# Shaping a minibinder interface on hemerythrin

The target is a bacterial hemerythrin, a member of a family of helical proteins that bind oxygen at a pair of iron atoms. Its site is mostly helical, with a few loop residues, and mixes nonpolar patches with charged and polar side chains. The binder has 80 residues and meets this site through an N-terminal loop and its first and third helices.

Target sequence: MALVAWSEKLSVGIRSIDDQHKKLVTLVNQLHDGMIAGKGKEVVGPVLKGLIDYTATHFKFEEDLFARTGYGDAAAHKKEHEDLVRRVKEIQQVYDQKGPSVLTIQVMNFLKDWLTSHILGSDQKYAPHLKSKGVN

Starting binder: QQEDLFPDSDAFMAAYIKYLISALKEQIEHVRPENQKVFRRRLRRIIRAHRNGEISNREMLRRLNKLNRDLFDTIVREMQ

Predicted structure:
């Protein structure tokens, strides 16, 4: 049973963005499945790499949309992205120097916070604006 | 806000608590000895409160997660 099932509550109503957000849900479920199986140390590295790749791609995608469409809260949203990137970098530094044994819970809690605060909060706020500009 | 995204059954929480305690004990080894004493004492107090029935599984997770965040911040600070 997946920890998080994709549902309409997670959707921002924009398919290109929802498809990218589904990748984050996949990472949450991969980490959870590994933890339940007693393999948290083995899966946290691949999940962290997936997060790094995700932030490099997805945040740029959103920020480019904000610039192209004139989203009024783009600066505040970008600051949230910068905070998330900073936290990912801190986690990566610990992983590189201390190994995976210290990180599985840090990464899980970070992913949970990302889903609840950023995707269900801040990302919902831009949806009416982007839809009014014809973004699908 | 969207608490129904994540399972909160007692079975899920108990397994997560067990895993988190094990991970915290390992993490504590990565800070300086004076901080190891502080974090071990905090962990022991949380475990005792839960064992004594003073806090629920949900409250135990909240406290363990705060301990984990503080410990992580200490690890990062000591690496600087």
């Amino acid at each position: 049973m997946a920890l998080v099932a994709w549902s309409e509550k997670l959707s921002v109503g924009i398919r290109s963005i929802d498809d990218q957000h589904k990748k984050l849900v996949t990472l949450v479920n991969q980490l959870h499945d590994g933890m339940i199986a007693g393999k948290g140390k083995e899966v946290v590295g691949p999940v962290l790499k997936g997060l790094i790749d995700y932030t490099a791609t997805h945040f740029k995608f959103e920020e480019d949309l904000f610039a192209r469409t004139g989203y009024g809260d783009a600066a505040a949203h970008k600051k949230e992205h910068e905070d998330l990137v900073r936290r990912v970098k801190e986690i990566q530094q610990v992983y590189d120097q201390k190994g995976p044994s210290v990180l599985t819970i840090q990464v899980m809690n970070f992913l949970k916070d990302w889903l609840t605060s950023h995707i269900l909060g801040s990302d919902q706020k831009y949806a009416p604006h982007l839809k009014s500009k014809g973004v699908n | 806000q969207q608490e129904d995204l994540f399972p909160d059954s007692d079975a899920f929480m108990a397994a997560y608590i067990k895993y988190l305690i094990s991970a915290l004990k390992e993490q504590i080894e990565h800070v300086r000895p004076e901080n190891q004493k502080v974090f071990r004492r905090r962990l022991r107090r949380i475990i005792r409160a839960h064992r004594n029935g003073e806090i629920s599984n949900r409250e135990m997770l909240r406290r363990l997660n705060k301990l984990n965040r503080d410990l992580f911040d200490t690890i990062v600070r000591e690496m600087q």

All structures and outcomes here are computed, and every statement about binding rests on a prediction for the interface, with no measurement behind it. Each trial makes replacements in the binder, starting from the best design so far, and is compared with that design.

## The N-terminal loop and helix 1

Trial 1 makes L5V/F12K/E26R/R69E, and the modelled interface deteriorates. Beforehand, binder L5 rests against target L10 and L120, F12 lies on target H32, E26 forms a salt bridge with target K41, and R69 just grazes target Q106. The variant cannot be placed reliably, so its contacts are unknown. Plausibly valine is too short for the leucine patch, or arginine is repelled by the lysine.

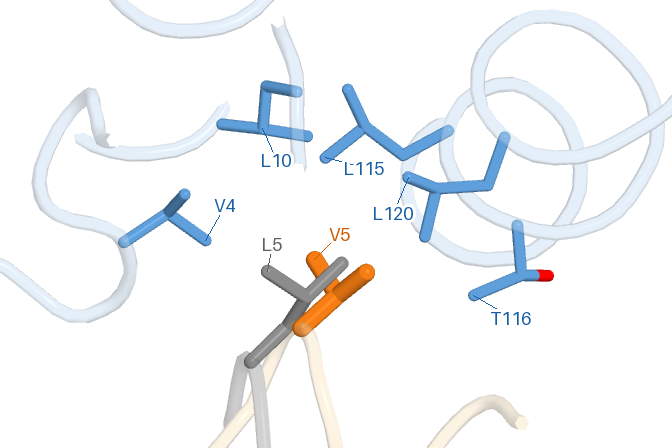
L5V near target L10 and L120, with the old side chain in gray, the new one in orange and target residues in blue. The close-ups each come from a single predicted structure, whose polar contacts are dashed; only those that persist from model to model count as bonds in the text.

Trial 2, F6E/Y16D/Q27L, is disfavored by the calculation. Binder F6 normally nestles among target L3, V4, K112, L115 and T116. In helix 1, Y16 touches target M35 and hydrogen-bonds to target N109, while Q27 meets target V102. No dependable pose emerges, but trading two aromatic rings for carboxylates probably hurts, since charges are costly to remove from water.

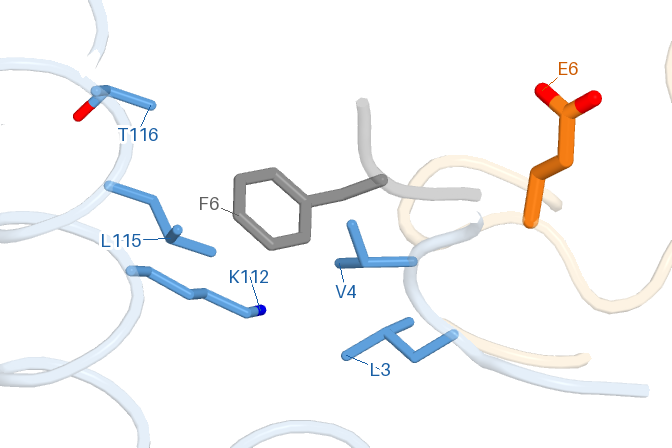
F6E laid onto the earlier design's pose, among target L3, V4, K112, L115 and T116.

With F12M/Y19E/L20Q in trial 3, the modelled interface improves. The flexible M12 keeps the contact with target H32 and also reaches target L3 and I36. E19 stays on target M35 but gives up the tyrosine's contacts with target T104 and I105, and Q20 touches target I105 as leucine did. Binder Y16 now lies against target H32 and I36 and hydrogen-bonds to the histidine. A better fit of helix 1 on this patch may explain the gain, and all three replacements are carried forward.

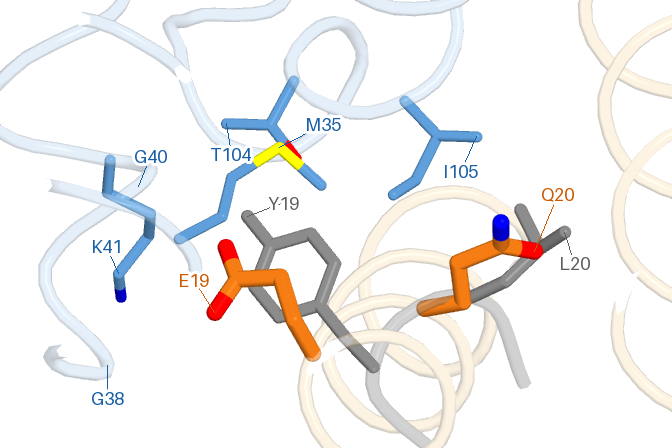
Y19E and L20Q beside target M35, G40, T104 and I105.

## Helix 3 and the ends of the interface

Trial 4 introduces A23H/H30W/N68E/M79F and ranks lower. H23 and E68 both reach target T104, and W30 exchanges target V102 for V94. Near the end of helix 3, M79 had lain along target Q93, V94, Q97 and K98, whereas the stiffer phenylalanine meets only the glutamines. Binder M12 and Y16 also lose packing around target H32 and I36, which may outweigh the new contacts.

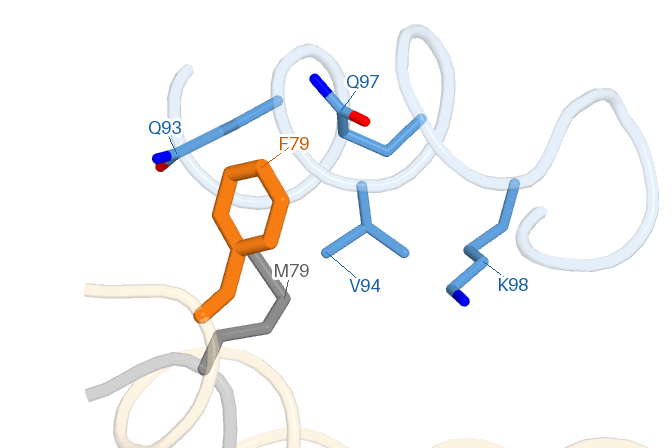
M79F beside target Q93, V94, Q97 and K98.

The replacements in trial 5 are L5D/M12I/M79S, which the calculation disfavors. With the new pose uncertain, only the old contacts offer clues. Aspartate brings a charge to where L5 touched target L10, branched isoleucine may not follow methionine's path to target L3, H32 and I36, and serine is probably too small to cover the surface under binder M79.

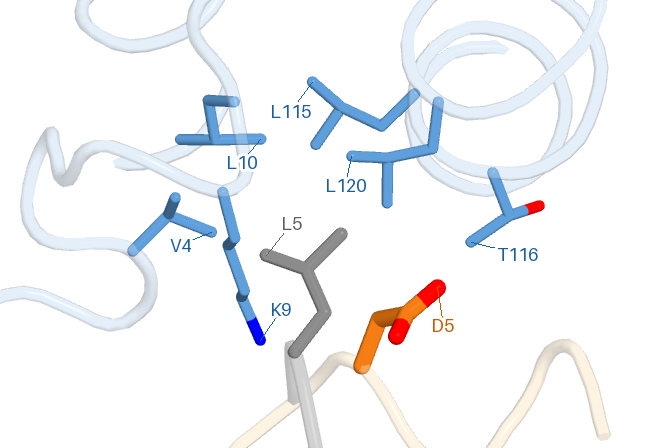
L5D near target K9, L10 and L120.

Trial 6, Q20L/Q27T, leaves the ranking about the same and is not kept. On helix 1, residue 20 still touches target I105. Residue 27 still touches target V102, though it loses the hydrogen bond to that residue's backbone. Both positions appear to tolerate some variety, unless the two effects cancel.

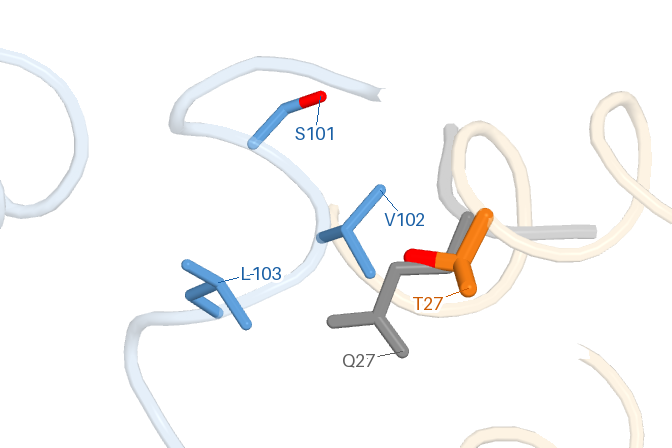
Q27T beside target S101, V102 and L103.

In trial 7, F6Y/Q20F/F72E, the modelled interface deteriorates sharply. F72, on binder helix 3, had been surrounded by target E90, I91, V94, L103 and Q106. A glutamate there would face both nonpolar side chains and another acid, making it a likely culprit. The variant has no trustworthy pose, however, and the added hydroxyl at position 6 or the ring next to target I105 could also contribute.

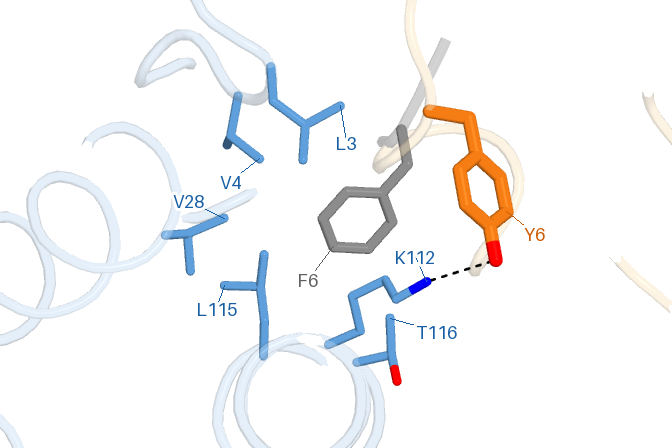
F6Y among target L3, V4, K112, L115 and T116.

Trial 8 combines A15P/E26R/V76M, and the design ranks lower. The original residues contact target I36, K41 and E90 respectively, with E26 also hydrogen-bonding to target S101. Where their replacements sit is unresolved. Proline lacks a backbone NH and may distort helix 1, while arginine would turn the attraction to target K41 into repulsion.

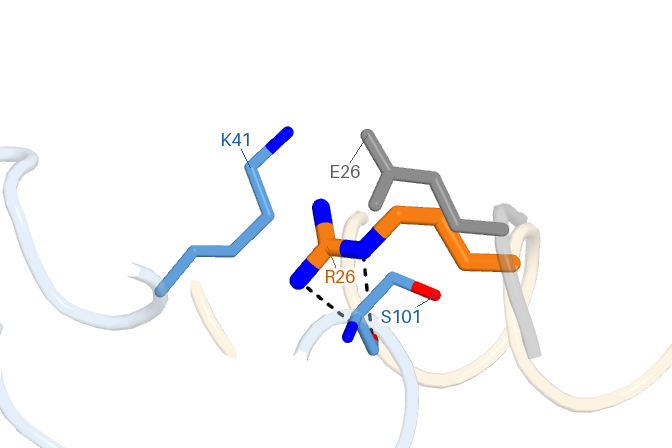
E26R near target K41 and S101.

Trial 9 makes M12H/Q20N/E26K, with essentially no change in ranking, so the best design so far stays. H12 keeps only target H32, N20 remains on target I105, and K26 puts a positive charge near target K41. A new salt bridge between binder D73 and target R87 may compensate. The salt bridge from position 26 therefore seems dispensable, at least in this setting.

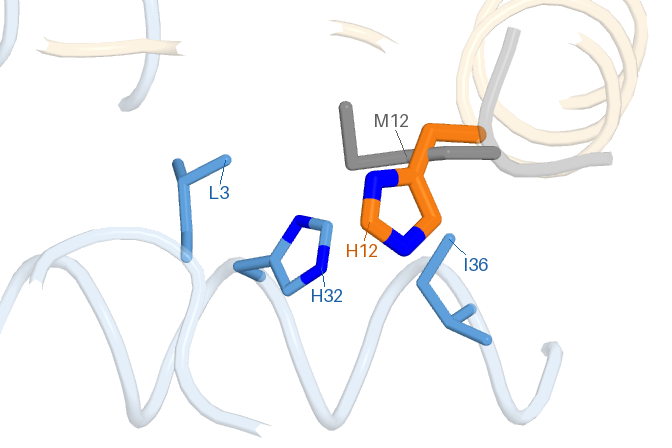
M12H beside target L3, H32 and I36.

Trial 10, R69I/F72I/V76F, is strongly disfavored by the calculation. All three lie on helix 3. Removing R69 should relieve a like-charge approach to target R87, but isoleucine cannot reproduce the flat ring of F72, and phenylalanine adds bulk where V76 met target E90. The model settles on no clear pose, so a poor fit around position 72 remains an inference.

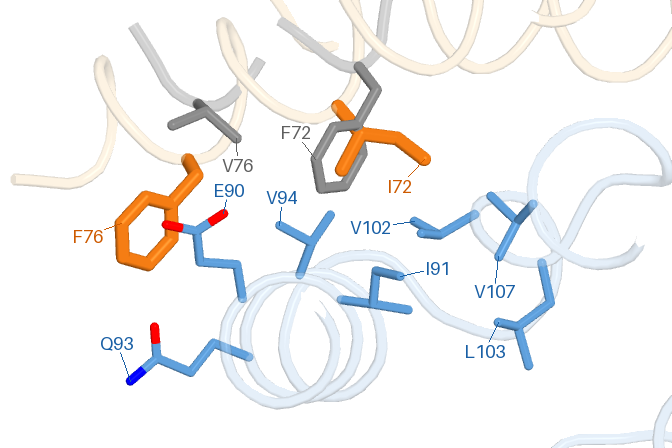
F72I and V76F near target E90, I91, V94 and L103.

## Helix 1 beside target G40 and V102

For D8L/Q27T, trial 11, the modelled interface improves, and both replacements are kept. In the loop, D8 had no lasting contact, whereas L8 finds a nonpolar partner in target L3. T27 preserves the packing and backbone hydrogen bond at target V102 and adds a hydrogen bond to target S101. Elsewhere, binder E19 gains a hydrogen bond to the backbone of target G40. Since Q27T brought no gain alongside Q20L, D8L is the likelier contributor, although it is not tested alone.

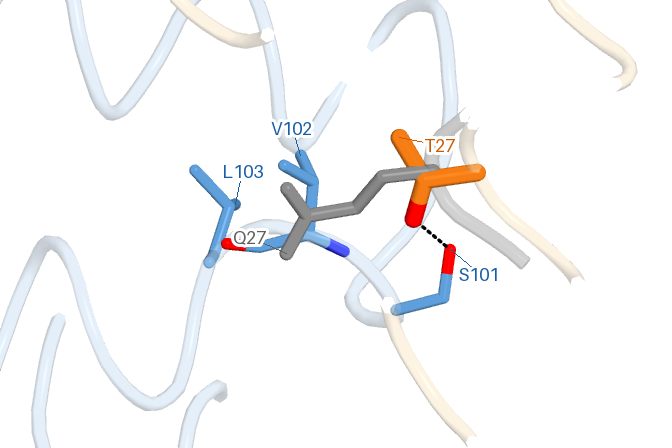
Q27T with target S101, V102 and L103.

Trial 12 brings F6Q/A23N/L71F/I75Y and ranks far lower. Q6 touches target L3 and makes a backbone hydrogen bond with it, but abandons target V4, K112, L115 and T116. N23 meets target S101, F71 makes no stable contact, and Y75 loses target V102. The hydrogen bonds from binder E19 and T27 to the target backbone also disappear. Emptying the pocket around F6 is the most plausible cause.

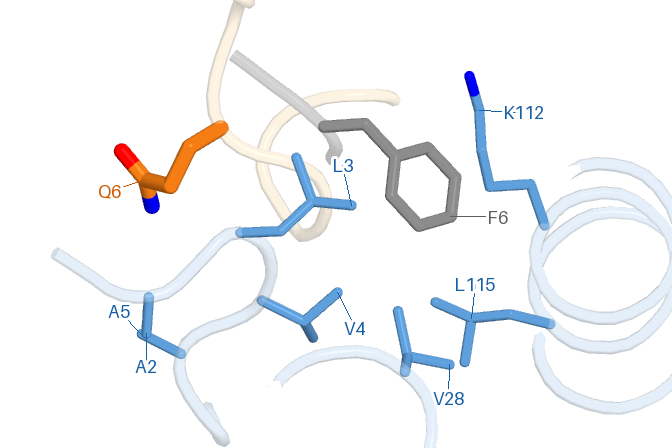
F6Q near target L3, V4, K112 and L115.

After L8M/E19Y/T27R in trial 13, the modelled interface deteriorates greatly. These positions had supplied the contact with target L3 and hydrogen bonds to target G40, S101 and V102. The variant's placement is too uncertain to show what survives, though the larger tyrosine and arginine might not fit where helix 1 approaches the target backbone.

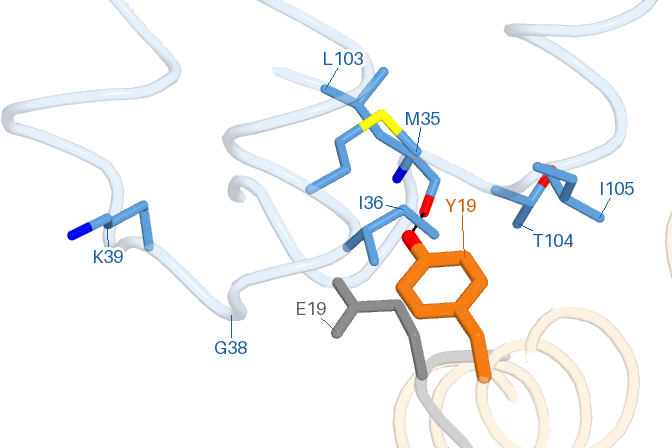
E19Y near target M35, G38, T104 and I105.

Trial 14 tests E19R/A23R/E26I/N65S, which the calculation heavily disfavors. Previously E19 bonded to target G40, A23 brushed target S101, E26 paired with target K41, and N65 touched target I105. No reliable pose is found. Helix 1 loses two acids and gains two arginines, so repulsion near target K41 is a reasonable guess.

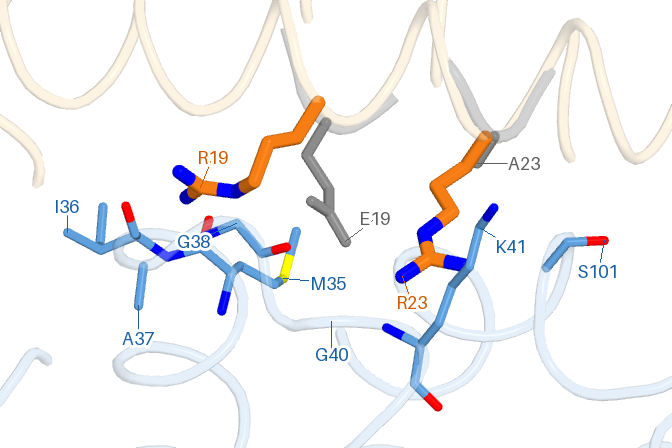
E19R and A23R laid onto the earlier design's pose, near target M35, G40, K41 and S101.

Trial 15, T27M/L43F/L61H, ranks higher and becomes the best design so far. M27 gives up threonine's hydrogen bonds but stays against target V102, a suitable neighbor for a nonpolar chain. F43, on helix 2, has no consistent target contact, and H61, on helix 3, only skims target K112. Binder Y16 picks up target M108 and E19 picks up target G38, while some other contacts vanish. These shifts do not clearly explain the gain.

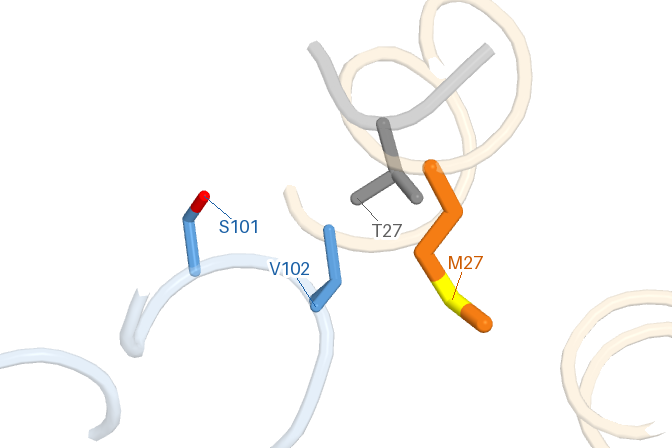
T27M beside target S101 and V102.

In trial 16, D4E/M27T/E29K ranks about level and is not carried forward. The longer E4 turns a glancing contact with target K9 into a salt bridge, T27 remains on target V102, and K29 stays clear of the target. Exposed salt bridges often add little because water competes for both charges. The result also suggests that methionine at position 27 is not essential.

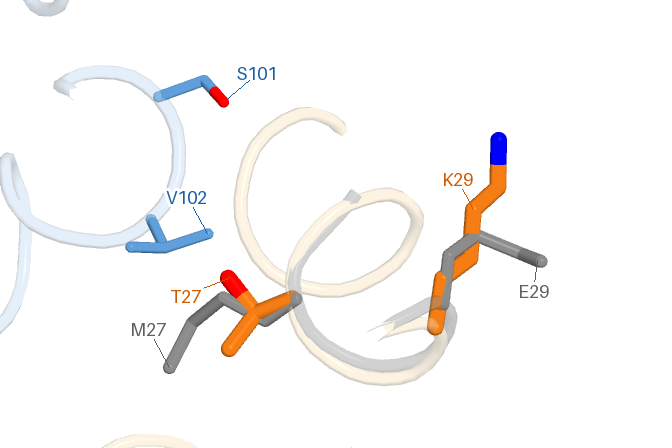
M27T and E29K, with target S101 and V102.

## Aromatic side chains across the interface

Trial 17 makes M13L/A14R/N52R/F72Y and is favored by the calculation, so all four replacements are kept. Positions 13, 14 and 52 have no sustained target contact before or after. Y72 loses target I91 but keeps its ring against target V94, L103 and Q106, and it now touches and hydrogen-bonds to target E90. Tyrosine seems well matched to a nonpolar pocket with an acid at its rim, although indirect help from the other replacements cannot be excluded.

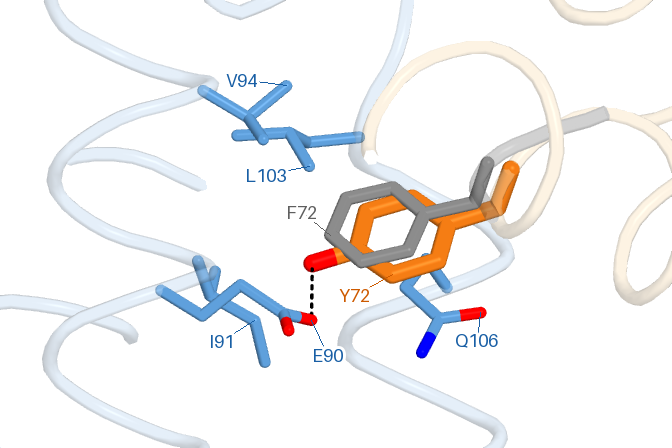
F72Y among target E90, I91, V94, L103 and Q106.

With L5W/P7V/Y16S/A23H, trial 18 ranks much lower. W5 spreads over target K9, L10 and L120, and H23 reaches target K41, S101, T104 and I105, while V7 loses only a faint contact with target L3. However, Y16 had covered target H32, M35 and I36 and hydrogen-bonded to the histidine, and serine scarcely reaches I36. Losing that ring probably costs more than the added contacts return.

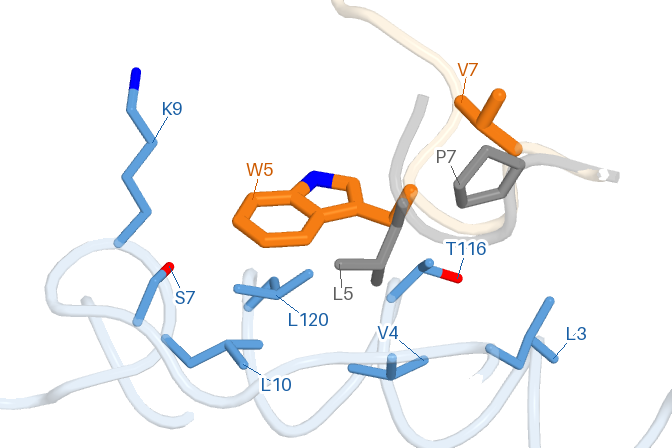
L5W and P7V near target L3, K9, L10 and L120.

Trial 19 applies E19Y/H61L/Y72F, and the modelled interface deteriorates markedly. Each replacement restores a starting residue. Y19 regains target T104 and I105 but loses the hydrogen bond to the backbone of target G40, and F72 loses the bond to target E90. Position 61 stays off the target, while binder N65 and R69 both let go of target N109. The lost polar contacts may account for the drop, but their shares cannot be separated.

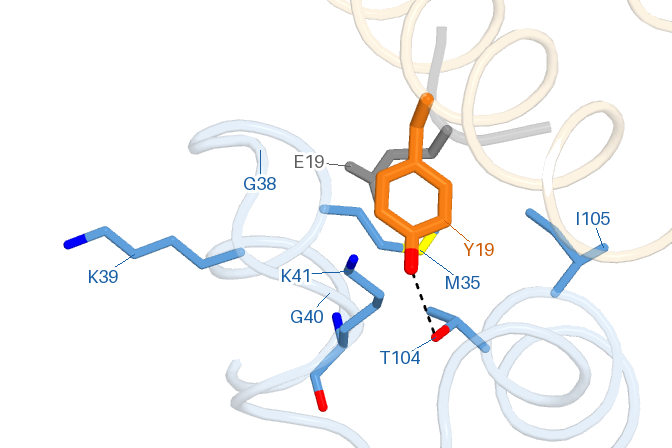
E19Y beside target M35, G40, T104 and I105.

## The interface as a whole

The best design overall comes from trial 17, and its confidently predicted interface ranks far higher than that of the starting binder. It carries D8L/F12M/M13L/A14R/Y19E/L20Q/Q27M/L43F/N52R/L61H/F72Y.

Final binder: QQEDLFPLSDAMLRAYIKEQISALKEMIEHVRPENQKVFRRRFRRIIRAHRRGEISNREMHRRLNKLNRDLYDTIVREMQ

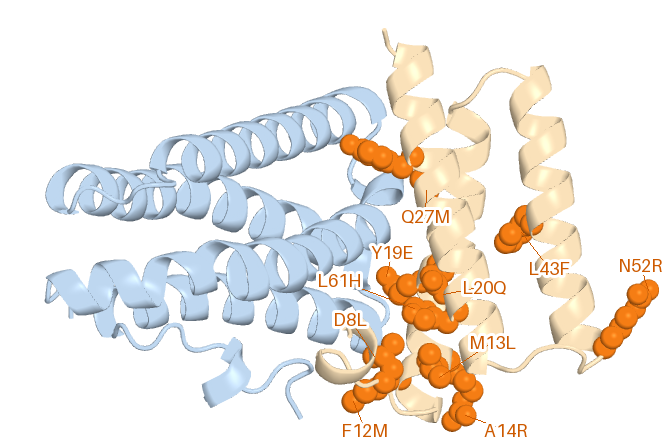
The whole final complex, with the target in pale blue, the binder in pale orange and side chains that differ from the start as orange spheres.

Because every trial changes several residues, the preferences at single positions are inferences. The predictions favor three aromatic anchors on the binder: phenylalanine at 6 between target L3, V4 and L115, tyrosine at 16 over target H32, M35 and I36, and tyrosine at 72 against target V94 and L103, with a hydrogen bond to target E90. Around these, they favor flexible methionines at 12 and 79, and a glutamate at 19 that can reach the backbone of target G40. Binder positions 20 and 27 look more permissive, accepting glutamine, asparagine or leucine beside target I105, and methionine or threonine beside target V102.

The predictions disfavor designs that put charged or smaller, nonaromatic residues at the anchors, add a proline within helix 1, or gather arginines near target K41. They also give little reason to add bulky side chains at the edges of the site when the aromatic anchors lose their packing in the same design.